Interviewer: Let's open on a glutamate, an acidic residue standing on a helix near the end of the target chain, with greasy residues close by. The target is the omega subunit of bacterial RNA polymerase, and the binder is a nanobody. Here are the starting sequences.
Target: MVCLDEVTPVIKPTLEELLDQVENKYALVIATAKRARQVKDGSLPMVDIDSANPVTVALEEIATGKIRVEE
Starting binder: DVQLVESGGGSVQAGGSLRLSCAASGRTFSELAMAWFRQAPGKEREFVVAIRVSRGTTSYADSVKGRFTISVDNAKDTVYLQMNSLKPEDTAVYYCAAGNFLSGRESYYFYWGLGTQVTVSS

Folding the sequences together gives this model.
């Protein structure tokens, strides 16, 4: 029996990773949720990534500056 | 917006040291994530080190850990890269970059300097 003991590294930002870097965590969560809903509802992604996950798309957009986090 | 000006590049013998500077202007310095990337001839630009200015949190590429140290001077809105134990493979144009989030990924950085040449002779 062969066991796979390696975990593929995460190559896209996680919400946790970005939350660790902001002072206003609430604003980040709200911005992510709002944008993810827009993507789920058919809005075109502003980033070129290989994921259909609306939250992953939203996080990449925020991380790369395509979406501003409102205060 | 943000303007970045690198300085401190030059030529040095293997084993030597250099300190690069990157002066930032145009935005509140404490809100930035700042990074150094480098590009050797014929190679793609690669991550060297980043710092979250407000927190002092850093991330280093494995190839430079223990040899390079990033620091900030908040009074001068300037980031420094102290490069020790330099090797010929460190020869590259070094670019200062700034964005909103600390990352090893080039796409997180929106503002870029013009670069400063570092040459390490064997």
């Amino acid at each position: 029996m062969v066991c796979l003991d390696e975990v593929t590294p995460v190559i896209k930002p996680t919400l946790e990773e970005l939350l660790d870097q902001v002072e206003n965590k609430y604003a980040l969560v709200i911005a992510t949720a709002k944008r993810a809903r827009q993507v789920k509802d058919g809005s075109l992604p502003m980033v070129d990534i290989d994921s259909a996950n609306p939250v992953t798309v939203a996080l990449e957009e925020i991380a790369t500056g395509k979406i501003r986090v409102e205060e | 917006d943000v303007q970045l000006v690198e300085s401190g590049g030059g030529s040095v013998q293997a084993g030597g040291s250099l300190r690069l500077s990157c002066a930032a202007s145009g935005r509140t310095f404490s809100e930035l994530a700042m990074a150094w990337f480098r590009q050797a001839p014929g190679k793609e630009r690669e991550f060297v080190v980043a710092i979250r200015v407000s927190r002092g949190t850093t991330s280093y590429a494995d190839s430079v850990k223990g040899r390079f140290t990033i620091s900030v001077d908040n009074a001068k809105d300037t980031v420094y890269l102290q490069m020790n134990s330099l090797k010929p493979e460190d020869t590259a144009v070094y670019y200062c970059a700034a964005g909103n989030f600390l990352s090893g990924r080039e796409s997180y950085y929106f503002y870029w300097g013009l670069g400063t040449q570092v040459t390490v002779s064997s």
What meets that glutamate?

Designer: It is E60 of the target, and the binder's R105 forms a salt bridge with it while also hydrogen-bonding to the backbone of I11. Beside them, binder F101 fills a greasy patch made by target L18, V22, I62 and A63, along with Q21. L102 gives a backbone hydrogen bond to Q21, Y108 packs against P13 and A63, and F110 lies on T64 and G65. All four are in CDR3, as is R105. Numbering simply runs along each chain. Both the structures and the effects discussed here are computed, judged at the modelled interface, and not measured.

Interviewer: The first design carries one mutation, F110Y, at the CDR3 residue over T64 and G65. Does it reduce the binder's affinity for the target?

Designer: No, predicted affinity seems steady, so the parent stays. Y110 packs on the same T64 and G65 as F110 did. The swap keeps the aromatic ring and adds only a hydroxyl, which probably finds nothing new to do.

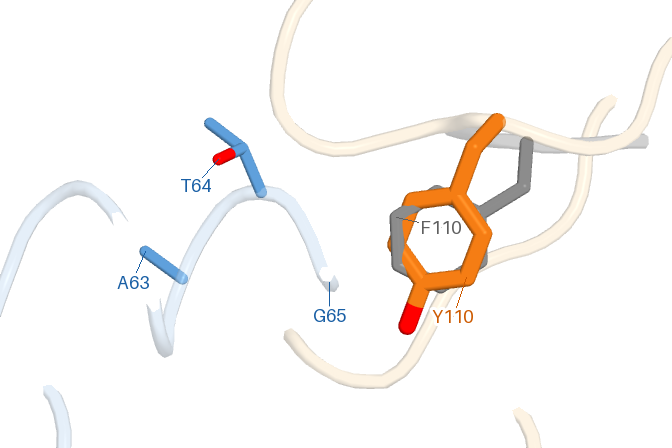
F110Y beside target A63, T64 and G65, with the old side chain gray, the new one orange and the target blue. Dashes in these pictures mark polar contacts in a single prediction; some don't hold up in repeat predictions, and the text doesn't count them.

Interviewer: Suppose R52E + L102W + F110Q were present. Would this become a poorer binder of the target?

Designer: Yes, a poorer one is predicted, and the parent stays. R52, in CDR2, only grazes target Q21, while L102 and F110 make the contacts already described. With all three changed, the model can't place the binder reliably, so no new contacts can be read. Losing greasy surface at 110 may contribute, but the three effects can't be separated.

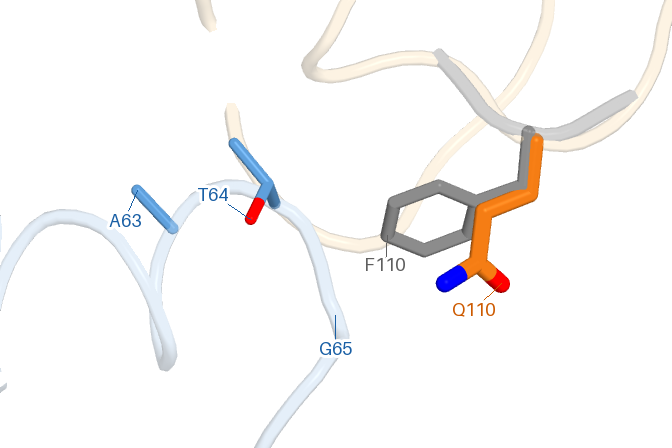
F110Q laid onto the parent's pose, near target A63, T64 and G65.

Interviewer: Next is E31K + R52L + V53I, one mutation in CDR1 and two in CDR2. Is this variant predicted to be the better binder?

Designer: Yes, it is predicted better, and it becomes the parent. E31 has no steady contact, whereas K31 forms a salt bridge with target E71. L52 now packs on Q21, which R52 hardly reached. Residue 53 touches nothing steadily before or after. A positive charge facing an acid and a greasy side chain settling on Q21 both look favorable, though the credit can't be divided.

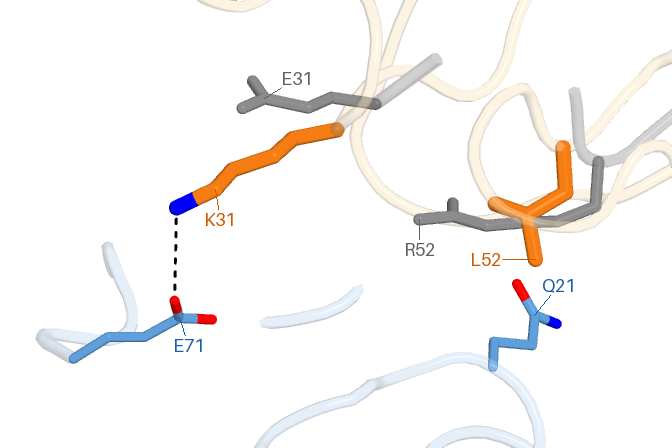
R52L and E31K, with target Q21 and E71.

Interviewer: Back to position 110, with F110M. Does it reduce affinity for the target?

Designer: No, predicted affinity seems to increase, and by a large margin. This is the new parent. Yet M110 packs on T64 and G65 just as F110 did, so the contacts don't explain the size of the gain. Methionine is slimmer and more flexible than phenylalanine, which may suit this small, shallow spot.

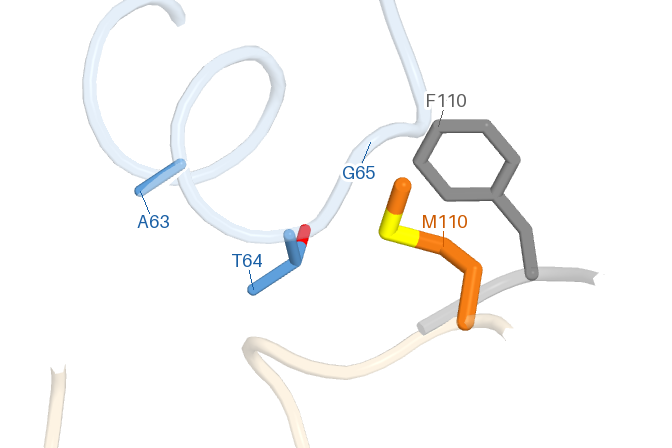
F110M over target A63, T64 and G65.

Interviewer: Suppose S59G + L102G + Y108W were present. Would this become a poorer binder?

Designer: Yes, a much poorer one by prediction, so the parent is kept. The contacts alone wouldn't suggest it. G102 keeps the backbone hydrogen bond to Q21, W108 packs on P13, L18 and A63 where Y108 had only A63, and G59 brushes L4. But the whole binder shifts on the target. Tryptophan's bulk may help push it, though the glycines could matter too.

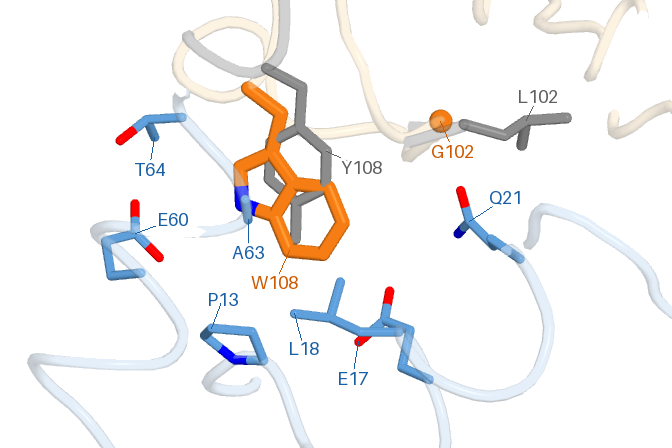
Y108W and L102G among target P13, E17, L18, Q21, E60, A63 and T64.

Interviewer: K31D reverses the charge at the CDR1 position that pairs with E71. Is the K31D variant predicted to be the better binder here?

Designer: No, it is predicted far worse, and the parent stays. K31's salt bridge with E71 disappears, D31 has no steady contact, and the pose moves. An acid is a poor neighbor for another acid, which probably accounts for some of the loss.

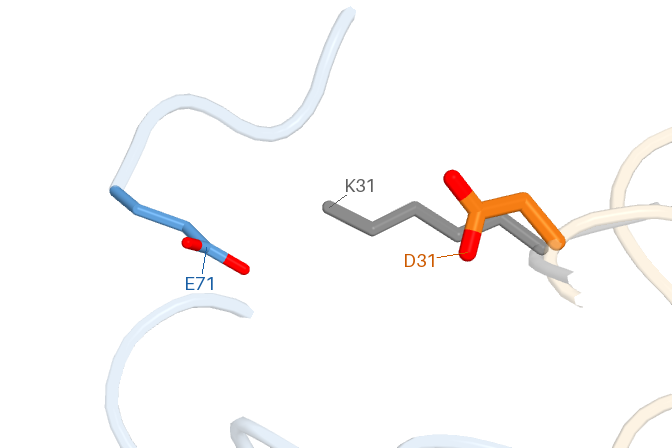
K31D and target E71.

Interviewer: K31Y puts a neutral aromatic there instead. Does it reduce affinity?

Designer: Yes, predicted affinity seems to decrease, though less drastically than with K31D. The parent stays. Y31 also loses the salt bridge and makes no steady contact in its place. Tyrosine carries no charge to offer E71, but it doesn't repel it either, which would fit the milder loss.

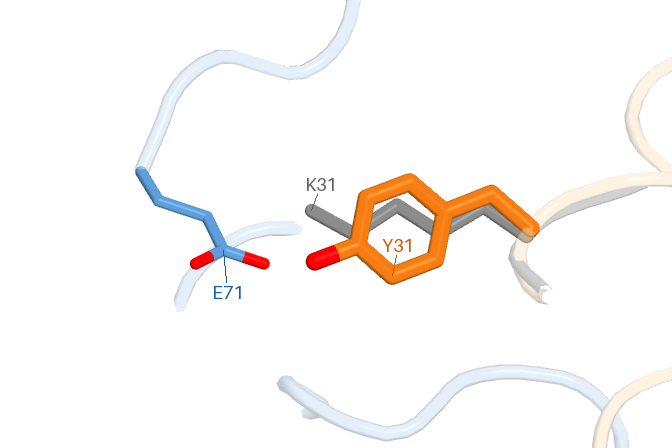
K31Y and target E71.

Interviewer: Suppose S59Y + S103Y + S107N were present. Would this become a poorer binder?

Designer: Yes, a far poorer one is expected, and the parent is kept, despite a list of new contacts. Y103 packs on P13 and L18 and hydrogen-bonds to E17. N107 hydrogen-bonds to E60, where S107 only skimmed T64. Y108 gains P13, T64 and a hydrogen bond to E60. Y59, like S59, touches nothing steadily. But the pose shifts and R105 loses its salt bridge with E60. That loss may outweigh the gains, though no single mutation can be blamed.

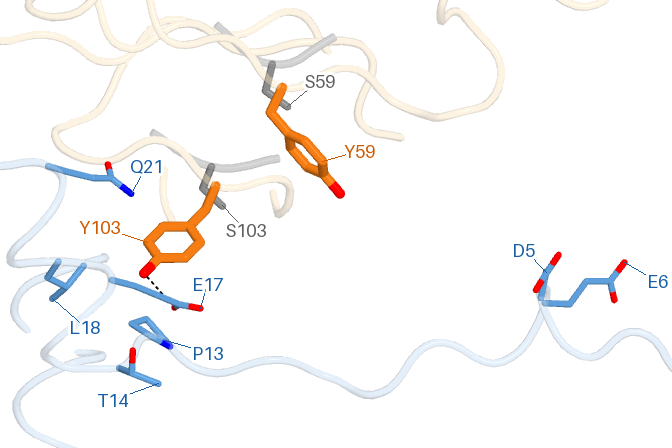
S103Y and S59Y with target D5, E6, P13, T14, E17, L18 and Q21.

Interviewer: S107D changes position 107 alone, placing an acid near E60. Is it predicted to be the better binder?

Designer: Yes, it is predicted better, and it becomes the parent. D107 packs on T64, which S107 barely met, and R105 adds packing on V10. Against that, D107 sits near the like-charged E60, and M110 lets go of T64, keeping G65. The new packing perhaps outweighs the repulsion, but the contacts leave that uncertain.

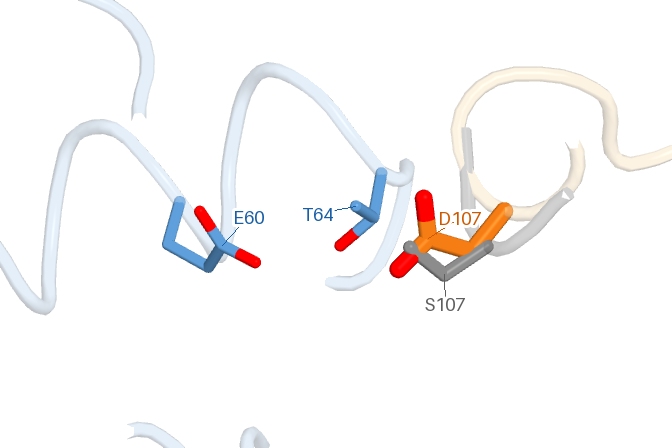
S107D near target E60 and T64.

Interviewer: L52R returns the starting residue to CDR2. Does it reduce affinity?

Designer: Yes, predicted affinity seems to decrease, so the parent stays. L52 packs on Q21, while R52 only grazes it. Nearby, R55 loses its hydrogen bond to the backbone of V22. A long charged side chain has no acid to pair with here in the model, which may be why leucine does better.

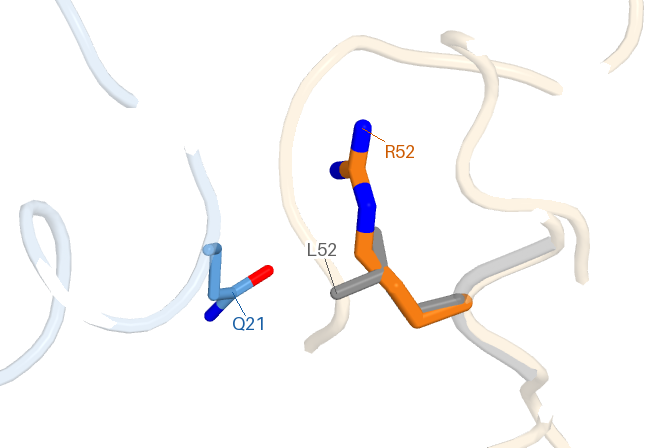
L52R and target Q21.

Interviewer: Suppose L102Y were present. Would this become a poorer binder?

Designer: Yes, a much poorer one by prediction, and the parent is retained. L102 gives Q21 a backbone hydrogen bond. With Y102 the binder has no dependable placement, so that bond can't be counted on. A bulky ring is probably hard to accommodate at this point.

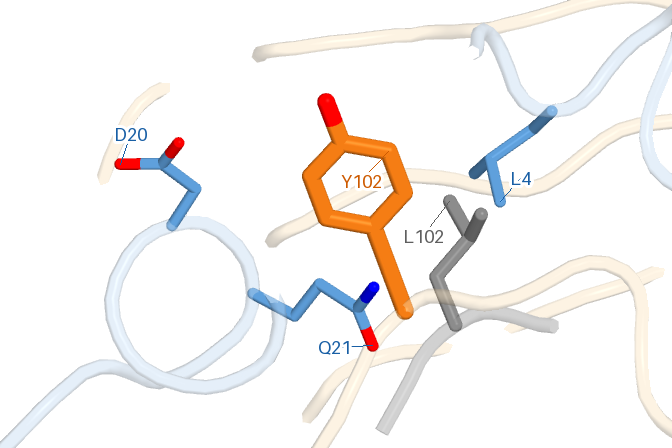
L102Y near target L4, D20 and Q21.

Interviewer: F101L keeps the central CDR3 residue greasy but removes its ring. Is it predicted to be the better binder?

Designer: No, it is predicted far worse, and the parent holds. F101 packs on L18, Q21, V22, I62 and A63. With L101, the model no longer settles on a trustworthy pose. Leucine is smaller and lacks the flat ring, so it likely fills the patch less well.

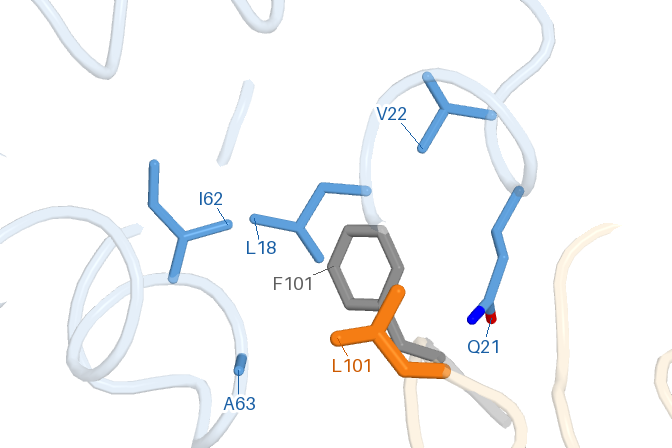
F101L at target L18, Q21, V22, I62 and A63.

Interviewer: R105K preserves the positive charge facing E60. Does it reduce affinity?

Designer: Yes, predicted affinity seems to drop sharply, so the parent stays. R105 packs on V10, hydrogen-bonds to the backbone of I11 and pairs with E60. K105 merely grazes P9, I11 and E60. The pose shifts too: K31 regains a salt bridge with E71, but R55 loses V22. Lysine's smaller charged group probably can't serve several partners as arginine does.

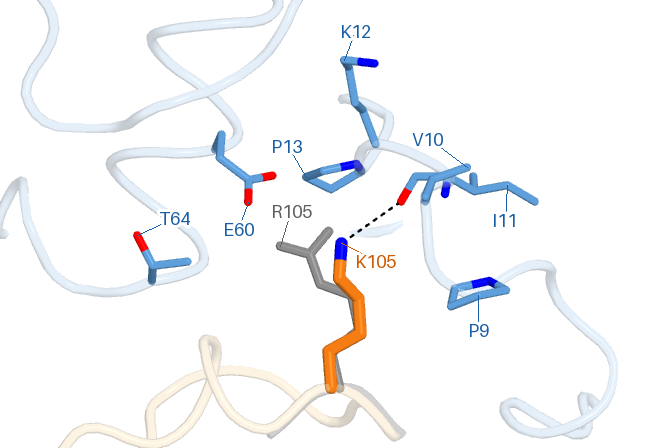
R105K with target P9, V10, I11, K12, P13, E60 and T64.

Interviewer: Suppose L52F were present. Would this become a poorer binder?

Designer: Yes, a far poorer one is predicted, and the parent is unchanged. F52 is greasy like L52, yet it only skims Q21 instead of packing on it. The rigid ring may simply be the wrong shape for this spot.

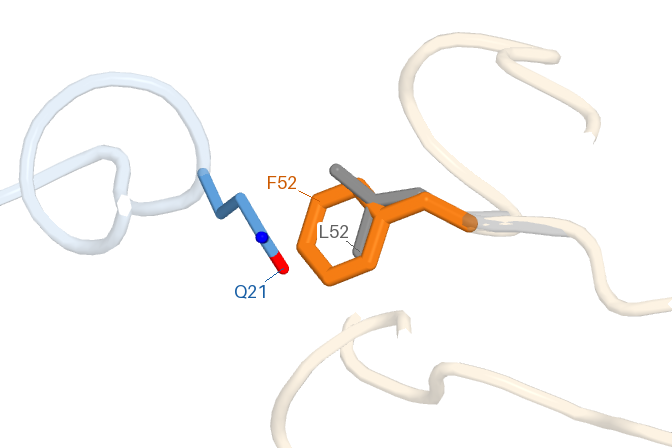
L52F and target Q21.

Interviewer: Now L52N + R55Y + Y108N, two mutations in CDR2 and one in CDR3. Is this variant predicted to be the better binder?

Designer: No, it is predicted far worse, and the parent stays. It gives up L52's packing on Q21, R55's hydrogen bonds to the backbone of D20 and V22, and Y108's packing on A63. No reliable pose replaces them. Losing greasy and charged side chains together plausibly hurts, but the shares are unknown.

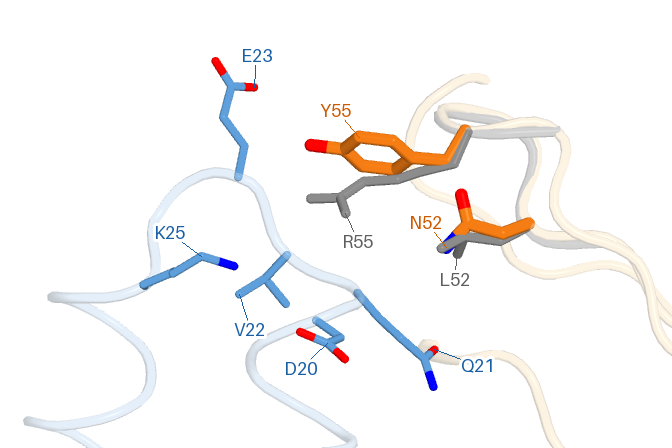
R55Y and L52N laid onto the parent's pose, near target D20, Q21, V22, E23 and K25.

Interviewer: F101S puts a small polar residue at the greasy patch. Does it reduce affinity?

Designer: Yes, predicted affinity seems to fall steeply, and the parent stands. All of F101's packing on L18, Q21, V22, I62 and A63 is at stake, and S101 yields no trustworthy placement. Serine is likely too small and too polar to cover that surface.

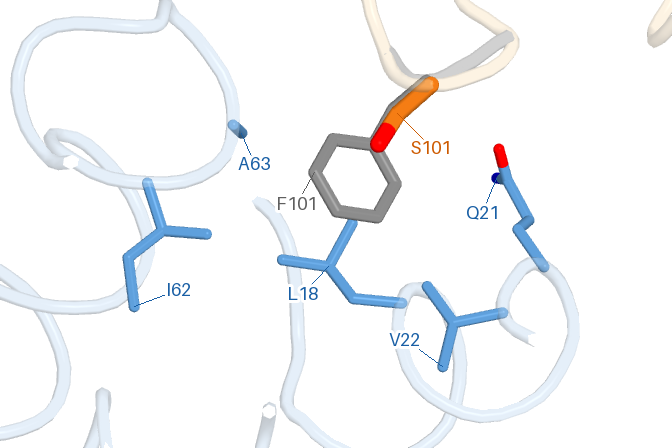
F101S laid onto the parent's pose, at target L18, Q21, V22, I62 and A63.

Interviewer: So which design is the overall best?

Designer: The parent that carries E31K + R52L + V53I + F110M + S107D, predicted to bind far better than the start.
Best design: DVQLVESGGGSVQAGGSLRLSCAASGRTFSKLAMAWFRQAPGKEREFVVAILISRGTTSYADSVKGRFTISVDNAKDTVYLQMNSLKPEDTAVYYCAAGNFLSGREDYYMYWGLGTQVTVSS

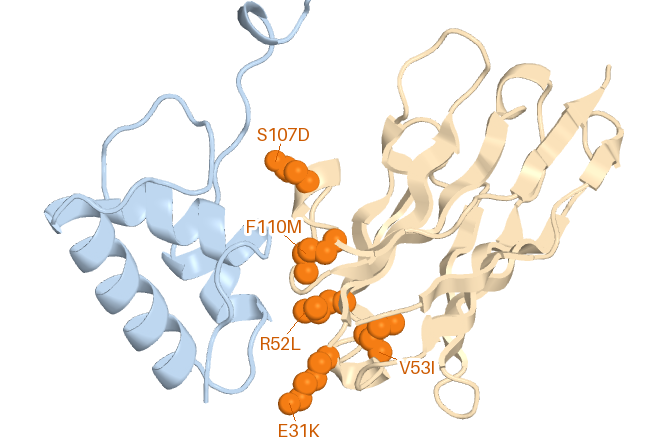
The whole complex, target pale blue and binder pale orange, with the side chains that differ from the start as orange spheres.

Interviewer: What does this target want from a binder?

Designer: The predictions favor a large aromatic at 101 to fill the patch around L18, V22, I62 and A63; neither leucine nor serine substitutes. They favor arginine at 105, since lysine's charge alone isn't enough to hold V10, I11 and E60. At 102, leucine with its backbone bond to Q21 is the safe choice, and tyrosine is one to avoid. At 52, leucine suits Q21 better than arginine or phenylalanine.

At 110, methionine is favored over phenylalanine, with tyrosine no better than phenylalanine. Aspartate at 107 helps despite E60 nearby, for reasons that stay unclear. At 31, lysine beats aspartate and tyrosine in the parent where they are compared, but its salt bridge with E71 isn't among the best design's listed contacts, so that lesson is softer. R55 and Y108 appear useful, though they change only in combinations. And extra contacts are no guarantee: designs that gain several while the pose shifts are still predicted to be much poorer binders.